Nanobody variants against the UPF0102 protein FD188_1678 from Ignavibacteria bacterium

Target sequence: MSEAKNKRAKGKEGEDIARKFLEKLGYAIIEENYQFGHGEIDLIADDNGEIVFVEVKTRKSLEYGDPETAITKKKIAQIKKVAAAYLVNNNITEQTCRIDAIAILLQNERTPLINHYYNVG

Starting nanobody, numbered sequentially along the chain: EVQLVESGGGLVQAGGSLGLSCSASGLIFEIIFMGWYRQAPGKQREFVARIFSDGDTTYADTVKGRFTISRDNAKNTVYLQMNSLKPEDTAVYYCSSLTKRFRKYWGQGTLVTVSS

This is the structural model for those sequences.
């Protein structure tokens, strides 16, 4: 099985976990894997009228320290560019928005660890 | 603009059932989803259920298996069937919608009281 297939399968599992987590918080999931040009946003959600652009990071182990430090200023800037396109394409002019990150640690035979980082941009 | 009008609230005994409805008018073709929230006295408004224009539904864990949301597209009306009601379900129930422009609209609310 290729590494690309394994990466895609892991990313989809993590995104499904993040989706369910956000739904339990009462968020409405509006878009999954929104793409514009060469960029993408993993999830776009409604939080009681606020637009939430969500980056999902999934890992099987803690190889690189604290997962929340993995969302860089460069990645936030990329998300902002795609988010701007989403807002224009949907004629959204007056709603507040934010960027959240969800870090997921997949654990063998145990419940995944989920960290939700509010408004990281 | 979207206008939302709820109906069906009232007093019901624990273990009983009650149906709510919400009629939408105005720019209904822009609606992405409609749903229900509730607010008990002194508490924050909480999500109950929603139904997307494609028929997908989502429920709060506290109501799964007891409440059913459904839609009649011809009438632009959303229904919430509430079964096995508990005193903790007592709240003002608000219909809500989200449009493609991320505009959120609310109804006036309808009171549901579940007595023990």
């Amino acid at each position: 099985m290729s590494e690309a297939k394994n990466k895609r399968a892991k990313g989809k599992e993590g995104e499904d976990i993040a989706r369910k987590f956000l739904e339990k918080l009462g968020y409405a999931i509006i878009e999954e894997n929104y793409q514009f040009g060469h960029g993408e946003i993993d999830l776009i959600a409604d939080d009681n009228g606020e637009i939430v652009f969500v980056e999902v990071k999934t890992r099987k182990s803690l190889e690189y320290g604290d997962p929340e430090t993995a969302i860089t200023k460069k990645k936030i800037a990329q998300i902002k560019k795609v988010a701007a396109a989403y807002l224009v394409n949907n004629n959204i002019t007056e709603q507040t928005c934010r960027i959240d990150a969800i870090a997921i640690l997949l654990q063998n035979e145990r419940t995944p660890l989920i960290n939700h980082y509010y408004n990281v941009g | 603009e979207v206008q939302l009008v709820e109906s069906g609230g009232g007093l019901v005994q624990a273990g009983g059932s009650l149906g709510l409805s919400c009629s939408a008018s105005g720019l209904i073709f822009e609606i992405i989803f409609m749903g229900w929230y509730r607010q008990a006295p002194g508490k924050q408004r909480e999500f109950v259920a929603r139904i997307f224009s494609d028929g997908d539904t989502t429920y709060a864990d506290t109501v799964k298996g007891r409440f059913t949301i459904s839609r009649d597209n011809a009438k632009n009306t959303v229904y919430l069937q509430m079964n096995s009601l508990k005193p903790e379900d007592t709240a003002v129930y608000y219909c809500s919608s989200l449009t493609k422009r991320f505009r959120k609209y609310w109804g006036q609310g309808t009171l549901v009281t579940v007595s023990s």

All structures and binding changes were computed, and none was measured in the laboratory.

1. F33->Y in CDR1 was predicted to improve binding greatly. The starting nanobody had no reliable pose, whereas Y33 lay against target A28 and I30 and hydrogen-bonded to target D46. The added hydroxyl probably anchored the ring between a nonpolar patch and a carboxylate. This variant became the working design.

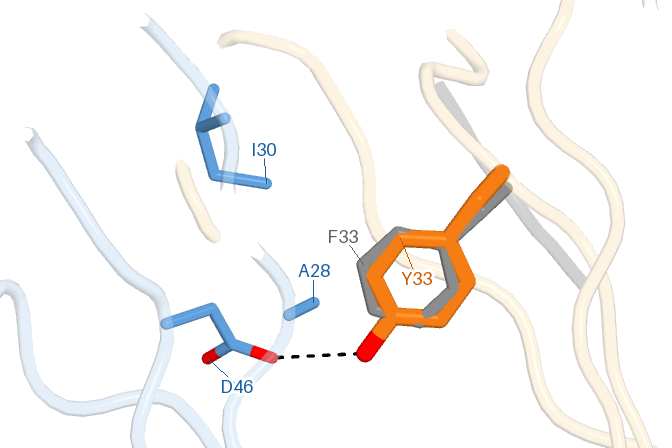
F33->Y near target A28, I30 and D46, with the old side chain in gray, the new one in orange and target residues in blue. In every panel, a dashed line is a polar contact in that particular model; only those that persist from model to model count as bonds in the text.

2. F29->S/Y33->V/T58->V appeared, in the model, to compromise binding severely and was discarded. No reliable pose remained. Binder F29 had made no consistent contact, and T58 had only grazed target E23. Losing the ring and hydroxyl of Y33 was thus the likeliest cause, although the mutations were not separated.

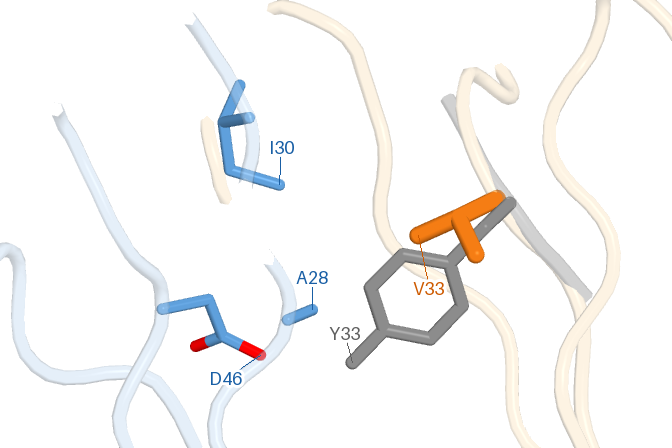
Y33->V, laid onto the earlier design's pose, near target A28, I30 and D46.

3. With R103->L in CDR3, the complex was predicted to be more stable. A salt bridge to target E94 gave way to marginal contact with target Q95, while binder F52 gained packing against target A28. The salt bridge was evidently dispensable, and leucine may have let the binder settle better. The mutation joined the working design.

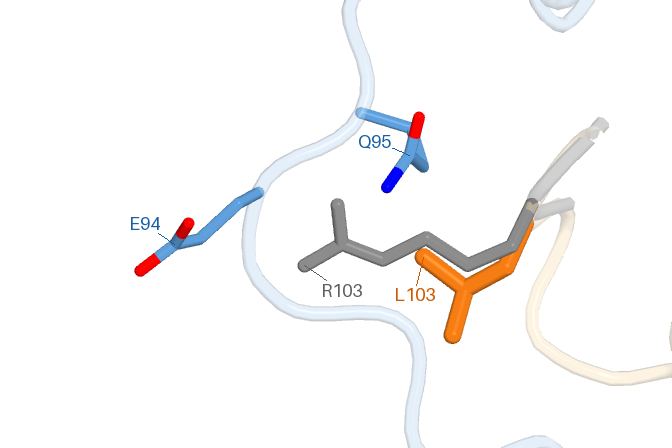
R103->L near target E94 and Q95.

4. F29->S in CDR1 did essentially nothing to predicted binding and was not retained. Neither side chain touched the target consistently. Elsewhere, binder D56 gained a salt bridge to target R19 and F52 lost its contact with target A28, without net effect.

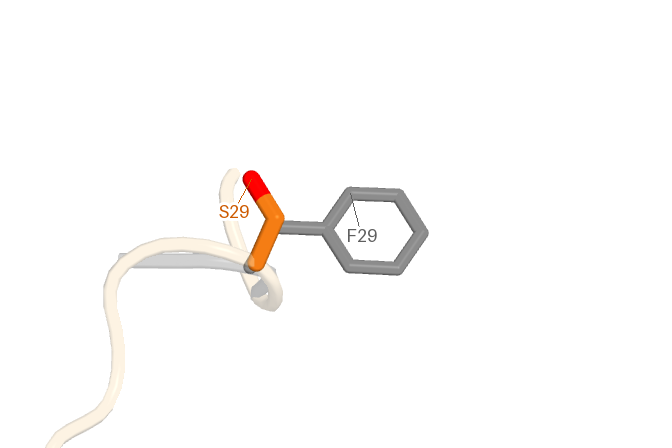
F29->S, with no target residue close enough to be drawn.

5. F52->K/K100->R/F102->M sharply weakened predicted binding and was dropped. The model no longer placed the nanobody with confidence. Binder F52 had rested on target A28, K100 had brushed target N90 and I92, and F102 had packed among target I30, D46, I51, Y86, I92 and Q95. Removing two aromatic rings plausibly cost much of the nonpolar fit, but no single mutation could be blamed.

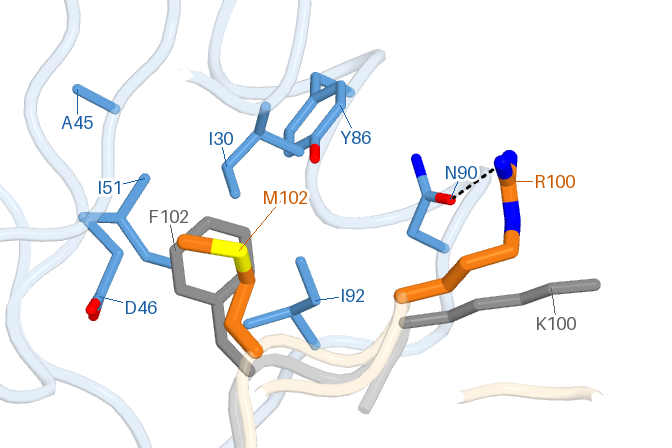
F102->M and K100->R near target I30, I51, Y86, N90 and I92.

6. M34->I in CDR1 appeared neutral in the prediction and was not carried forward. Although next to Y33, neither residue made lasting contact with the target, which probably explained why the hydrophobic exchange was tolerated.

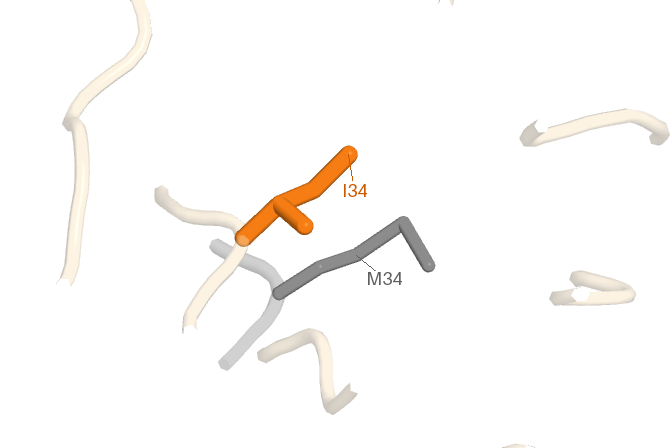
M34->I, with no target residue near enough to be shown.

7. With R101->F in CDR3, the modelled complex was far less stable, and arginine was kept. R101 had packed against target N91 and hydrogen-bonded to its backbone, whereas the variant had no dependable pose. A rigid ring with no hydrogen-bond donor was probably a poor match for this polar loop.

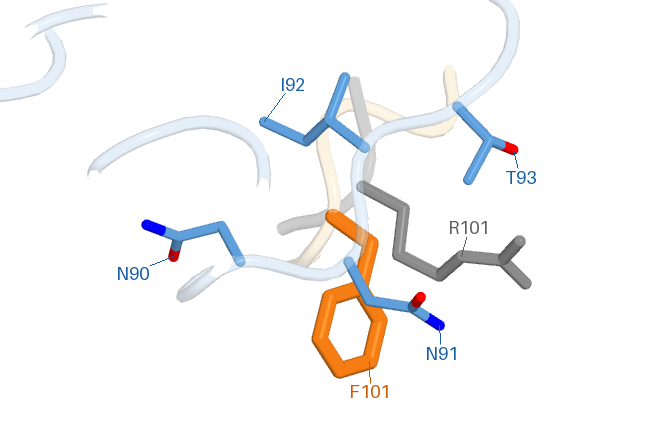
R101->F near target N90, N91, I92 and T93.

8. R101->T reduced predicted binding and was set aside. Threonine still packed against target N91 but lost the backbone hydrogen bond, presumably for lack of reach. Binder F52 also lost contact with target A28.

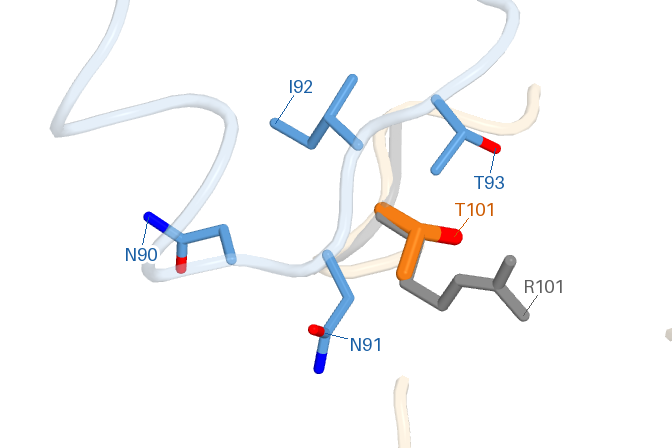
R101->T beside target N90, N91, I92 and T93.

9. F52->S in CDR2 was predicted to weaken binding greatly and was rejected. The ring had lain against target A28, and with serine no reliable pose was found. That contact had disappeared harmlessly in variant 4, so it did not explain the result alone. The bulky ring may also have supported neighbouring binder residues.

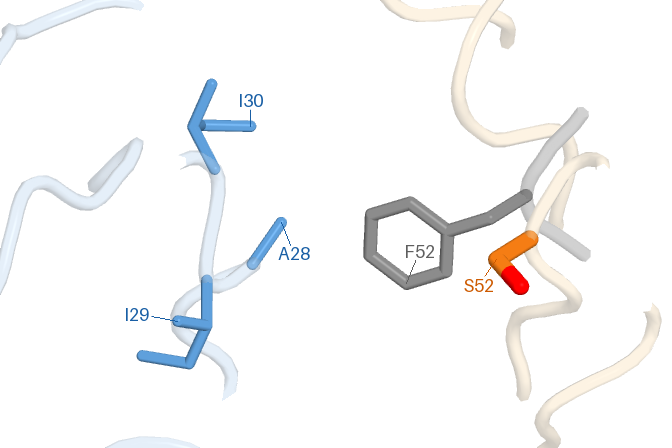
F52->S near target A28, I29 and I30.

10. Y33->F/R101->S/F102->N appeared to compromise modelled binding severely and was discarded. The variant had no trustworthy pose. It lacked the hydroxyl that bonded to target D46, the arginine that bonded to target N91, and the ring that packed among target I30, I51, Y86 and I92. Any of these losses could have contributed.

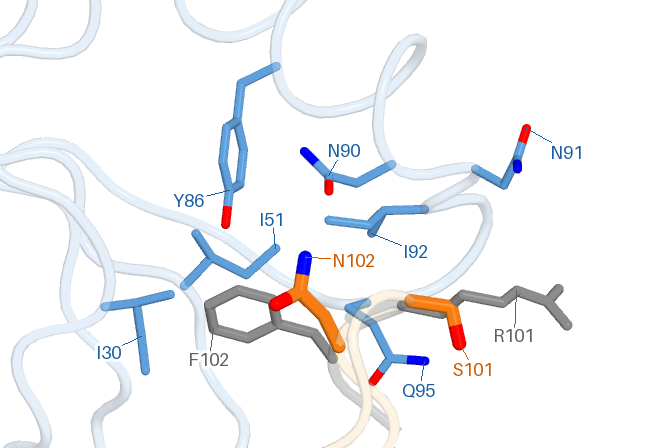
F102->N and R101->S, laid onto the earlier design's pose, near target I30, I51, Y86, N91 and I92.

11. With R101->E, the complex was expected to be less stable, and the working design was unchanged. As with threonine, packing on target N91 survived, while the backbone hydrogen bond and the contact between binder F52 and target A28 were lost. A carboxylate cannot donate a hydrogen bond to a backbone carbonyl, arginine's likely partner.

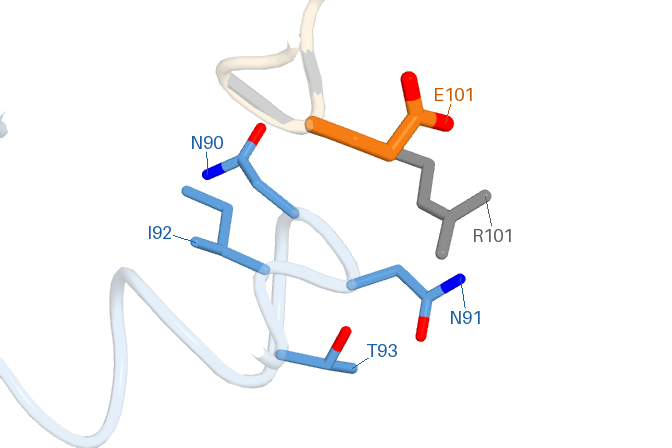
R101->E near target N90, N91, I92 and T93.

12. R101->H lowered predicted binding and was not adopted. Histidine packed against target N91 and bonded to the backbone of target N90 instead, while the backbone of binder F102 gained a hydrogen bond to target Q95. These bonds did not compensate, suggesting that the site favored arginine's particular reach or charge.

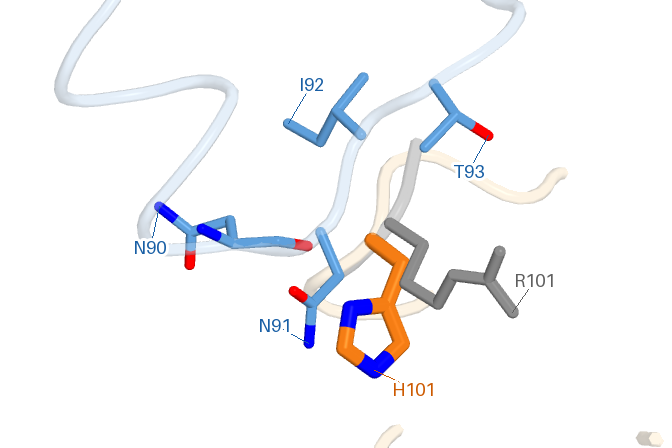
R101->H beside target N90, N91, I92 and T93.

13. F52->H markedly weakened predicted binding and was dropped. Phenylalanine had packed on target A28, but histidine, like serine, gave no reliable pose. An aromatic ring alone was therefore insufficient, and the position seemed to need phenylalanine's larger, nonpolar face.

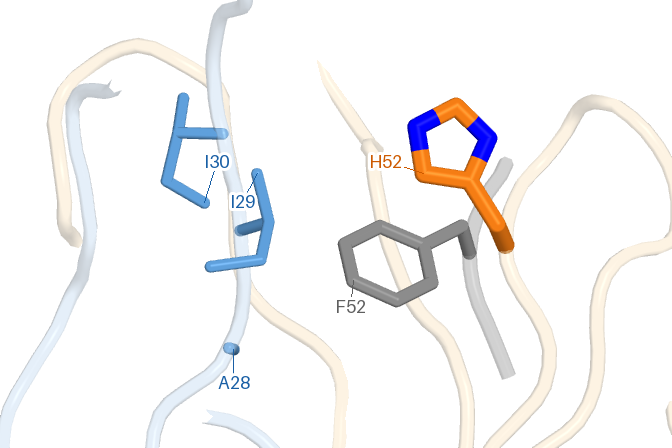
F52->H near target A28, I29 and I30.

14. F102->V in CDR3 appeared, by prediction, to compromise binding severely and was rejected. The nanobody could no longer be placed confidently. This variant isolated the ring that had packed among target I30, D46, I51, Y86, I92 and Q95. Valine, though hydrophobic, was probably too small to span that largely nonpolar site.

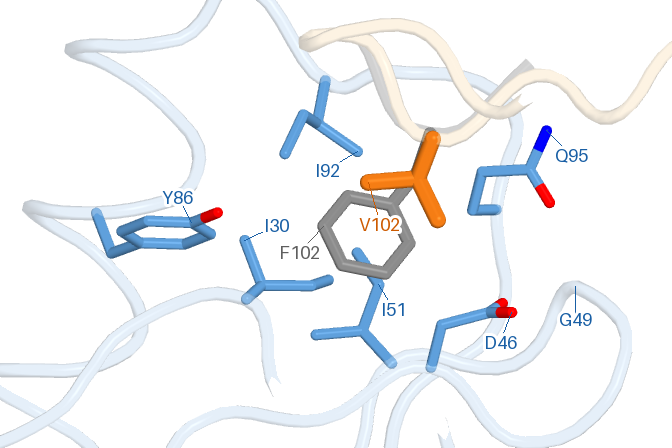
F102->V near target I30, D46, I51, Y86, I92 and Q95.

15. With K104->N in CDR3, the computed complex was much less stable, and lysine stayed. Its salt bridge to target D46 was replaced by glancing contacts with target D46, N48 and G49. Unlike the salt bridge removed in variant 3, this one seemed important, perhaps because it balanced a carboxylate that binder Y33 and F102 also crowded.

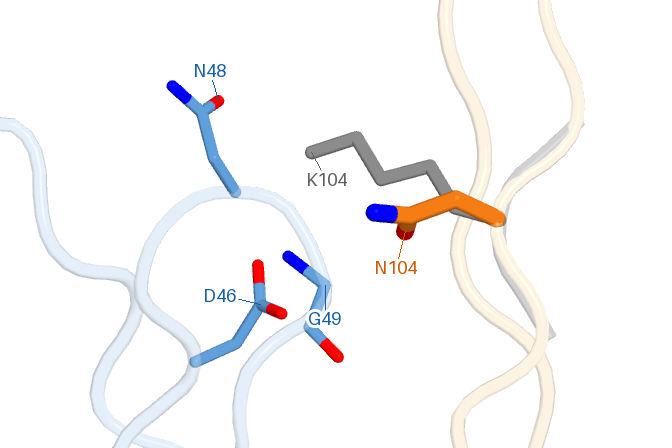
K104->N near target D46, N48 and G49.

16. R50->W in CDR2 greatly reduced predicted binding and was discarded. Arginine had hydrogen-bonded to the backbone of target G26 and Y27 and packed against target A28, while tryptophan left no reliable pose. Its bulky ring, with a single donor, probably could not reproduce those bonds.

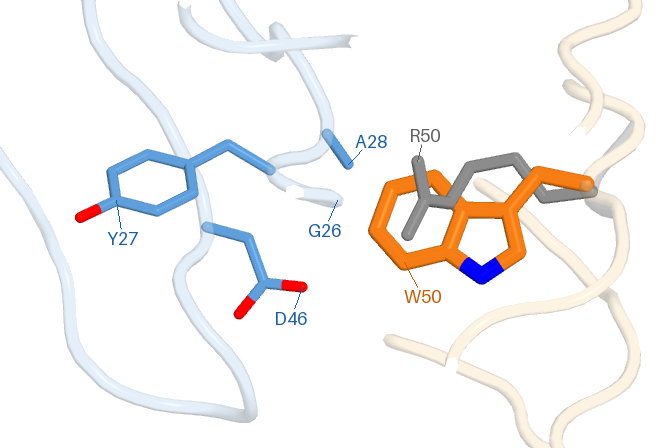
R50->W, laid onto the earlier design's pose, near target G26, Y27, A28 and D46.

17. D56->K/T57->I/T58->I in CDR2 was predicted to improve binding and became the working design. Binder I58 packed against target E23, which threonine had only grazed. K56 came lightly against target I29 and E32, where aspartate had made no consistent contact, and position 57 remained without one. Binder F52 shifted from target A28 to I29. Added packing and a positive charge near target E32 may both have helped, but neither was isolated.

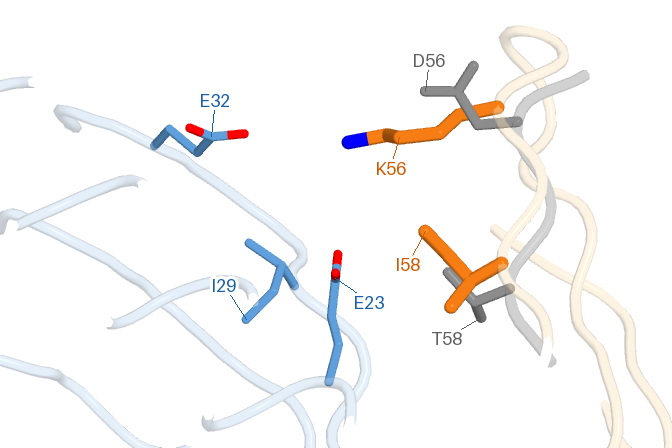
D56->K and T58->I near target E23, I29 and E32.

18. Y33->D/F52->I/L98->A appeared to compromise predicted binding severely and was not kept. No dependable pose remained. Binder Y33 had engaged target A28, I30 and D46, F52 had packed on target I29, and L98 had packed on target I30 and D46. The variant probably stripped cover from this strand and put a like charge near target D46, although the individual effects were unresolved.

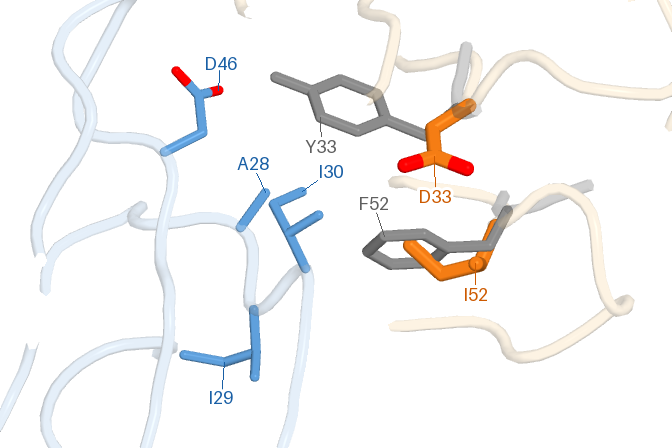
Y33->D and F52->I, laid onto the earlier design's pose, near target A28, I29, I30 and D46.

The best design overall was variant 17, which carried F33->Y/D56->K/T57->I/T58->I/R103->L. It had a confidently modelled interface and far better predicted binding than the starting nanobody.

Final sequence: EVQLVESGGGLVQAGGSLGLSCSASGLIFEIIYMGWYRQAPGKQREFVARIFSDGKIIYADTVKGRFTISRDNAKNTVYLQMNSLKPEDTAVYYCSSLTKRFLKYWGQGTLVTVSS

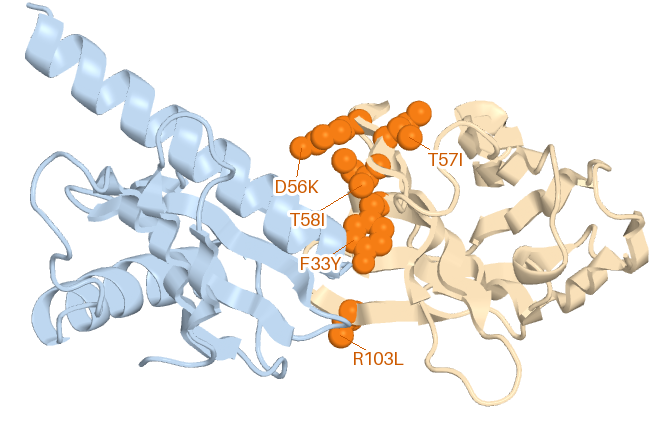
The final complex, with the target in pale blue, the binder in pale orange and the side chains that differ from the start as orange spheres.

The predictions favored a binder that covered the target's A28 to I30 strand with nonpolar side chains and gave target D46 polar partners. Tyrosine at binder position 33 did both, and lysine at 104 supplied the salt bridge. Phenylalanine was preferred at 52, against the strand, and at 102, among target I30, I51, Y86 and I92. Arginines at 50 and 101 bonded to the target backbone at G26/Y27 and N91, respectively.

Binder I32 and L98 added packing on target I30, while framework F47 rested on target G26 and framework D61 paired with target K24. None of these was tested alone. Leucine was favored over arginine at 103, and K56/I57/I58 was favored as a set, whereas positions 29 and 34 tolerated the changes tried.

The predictions argued against removing the hydroxyl at binder position 33, using smaller or more polar residues at 52, shrinking 102, removing the charge at 104, or replacing the arginine at 50 or 101, particularly with a large hydrophobic ring.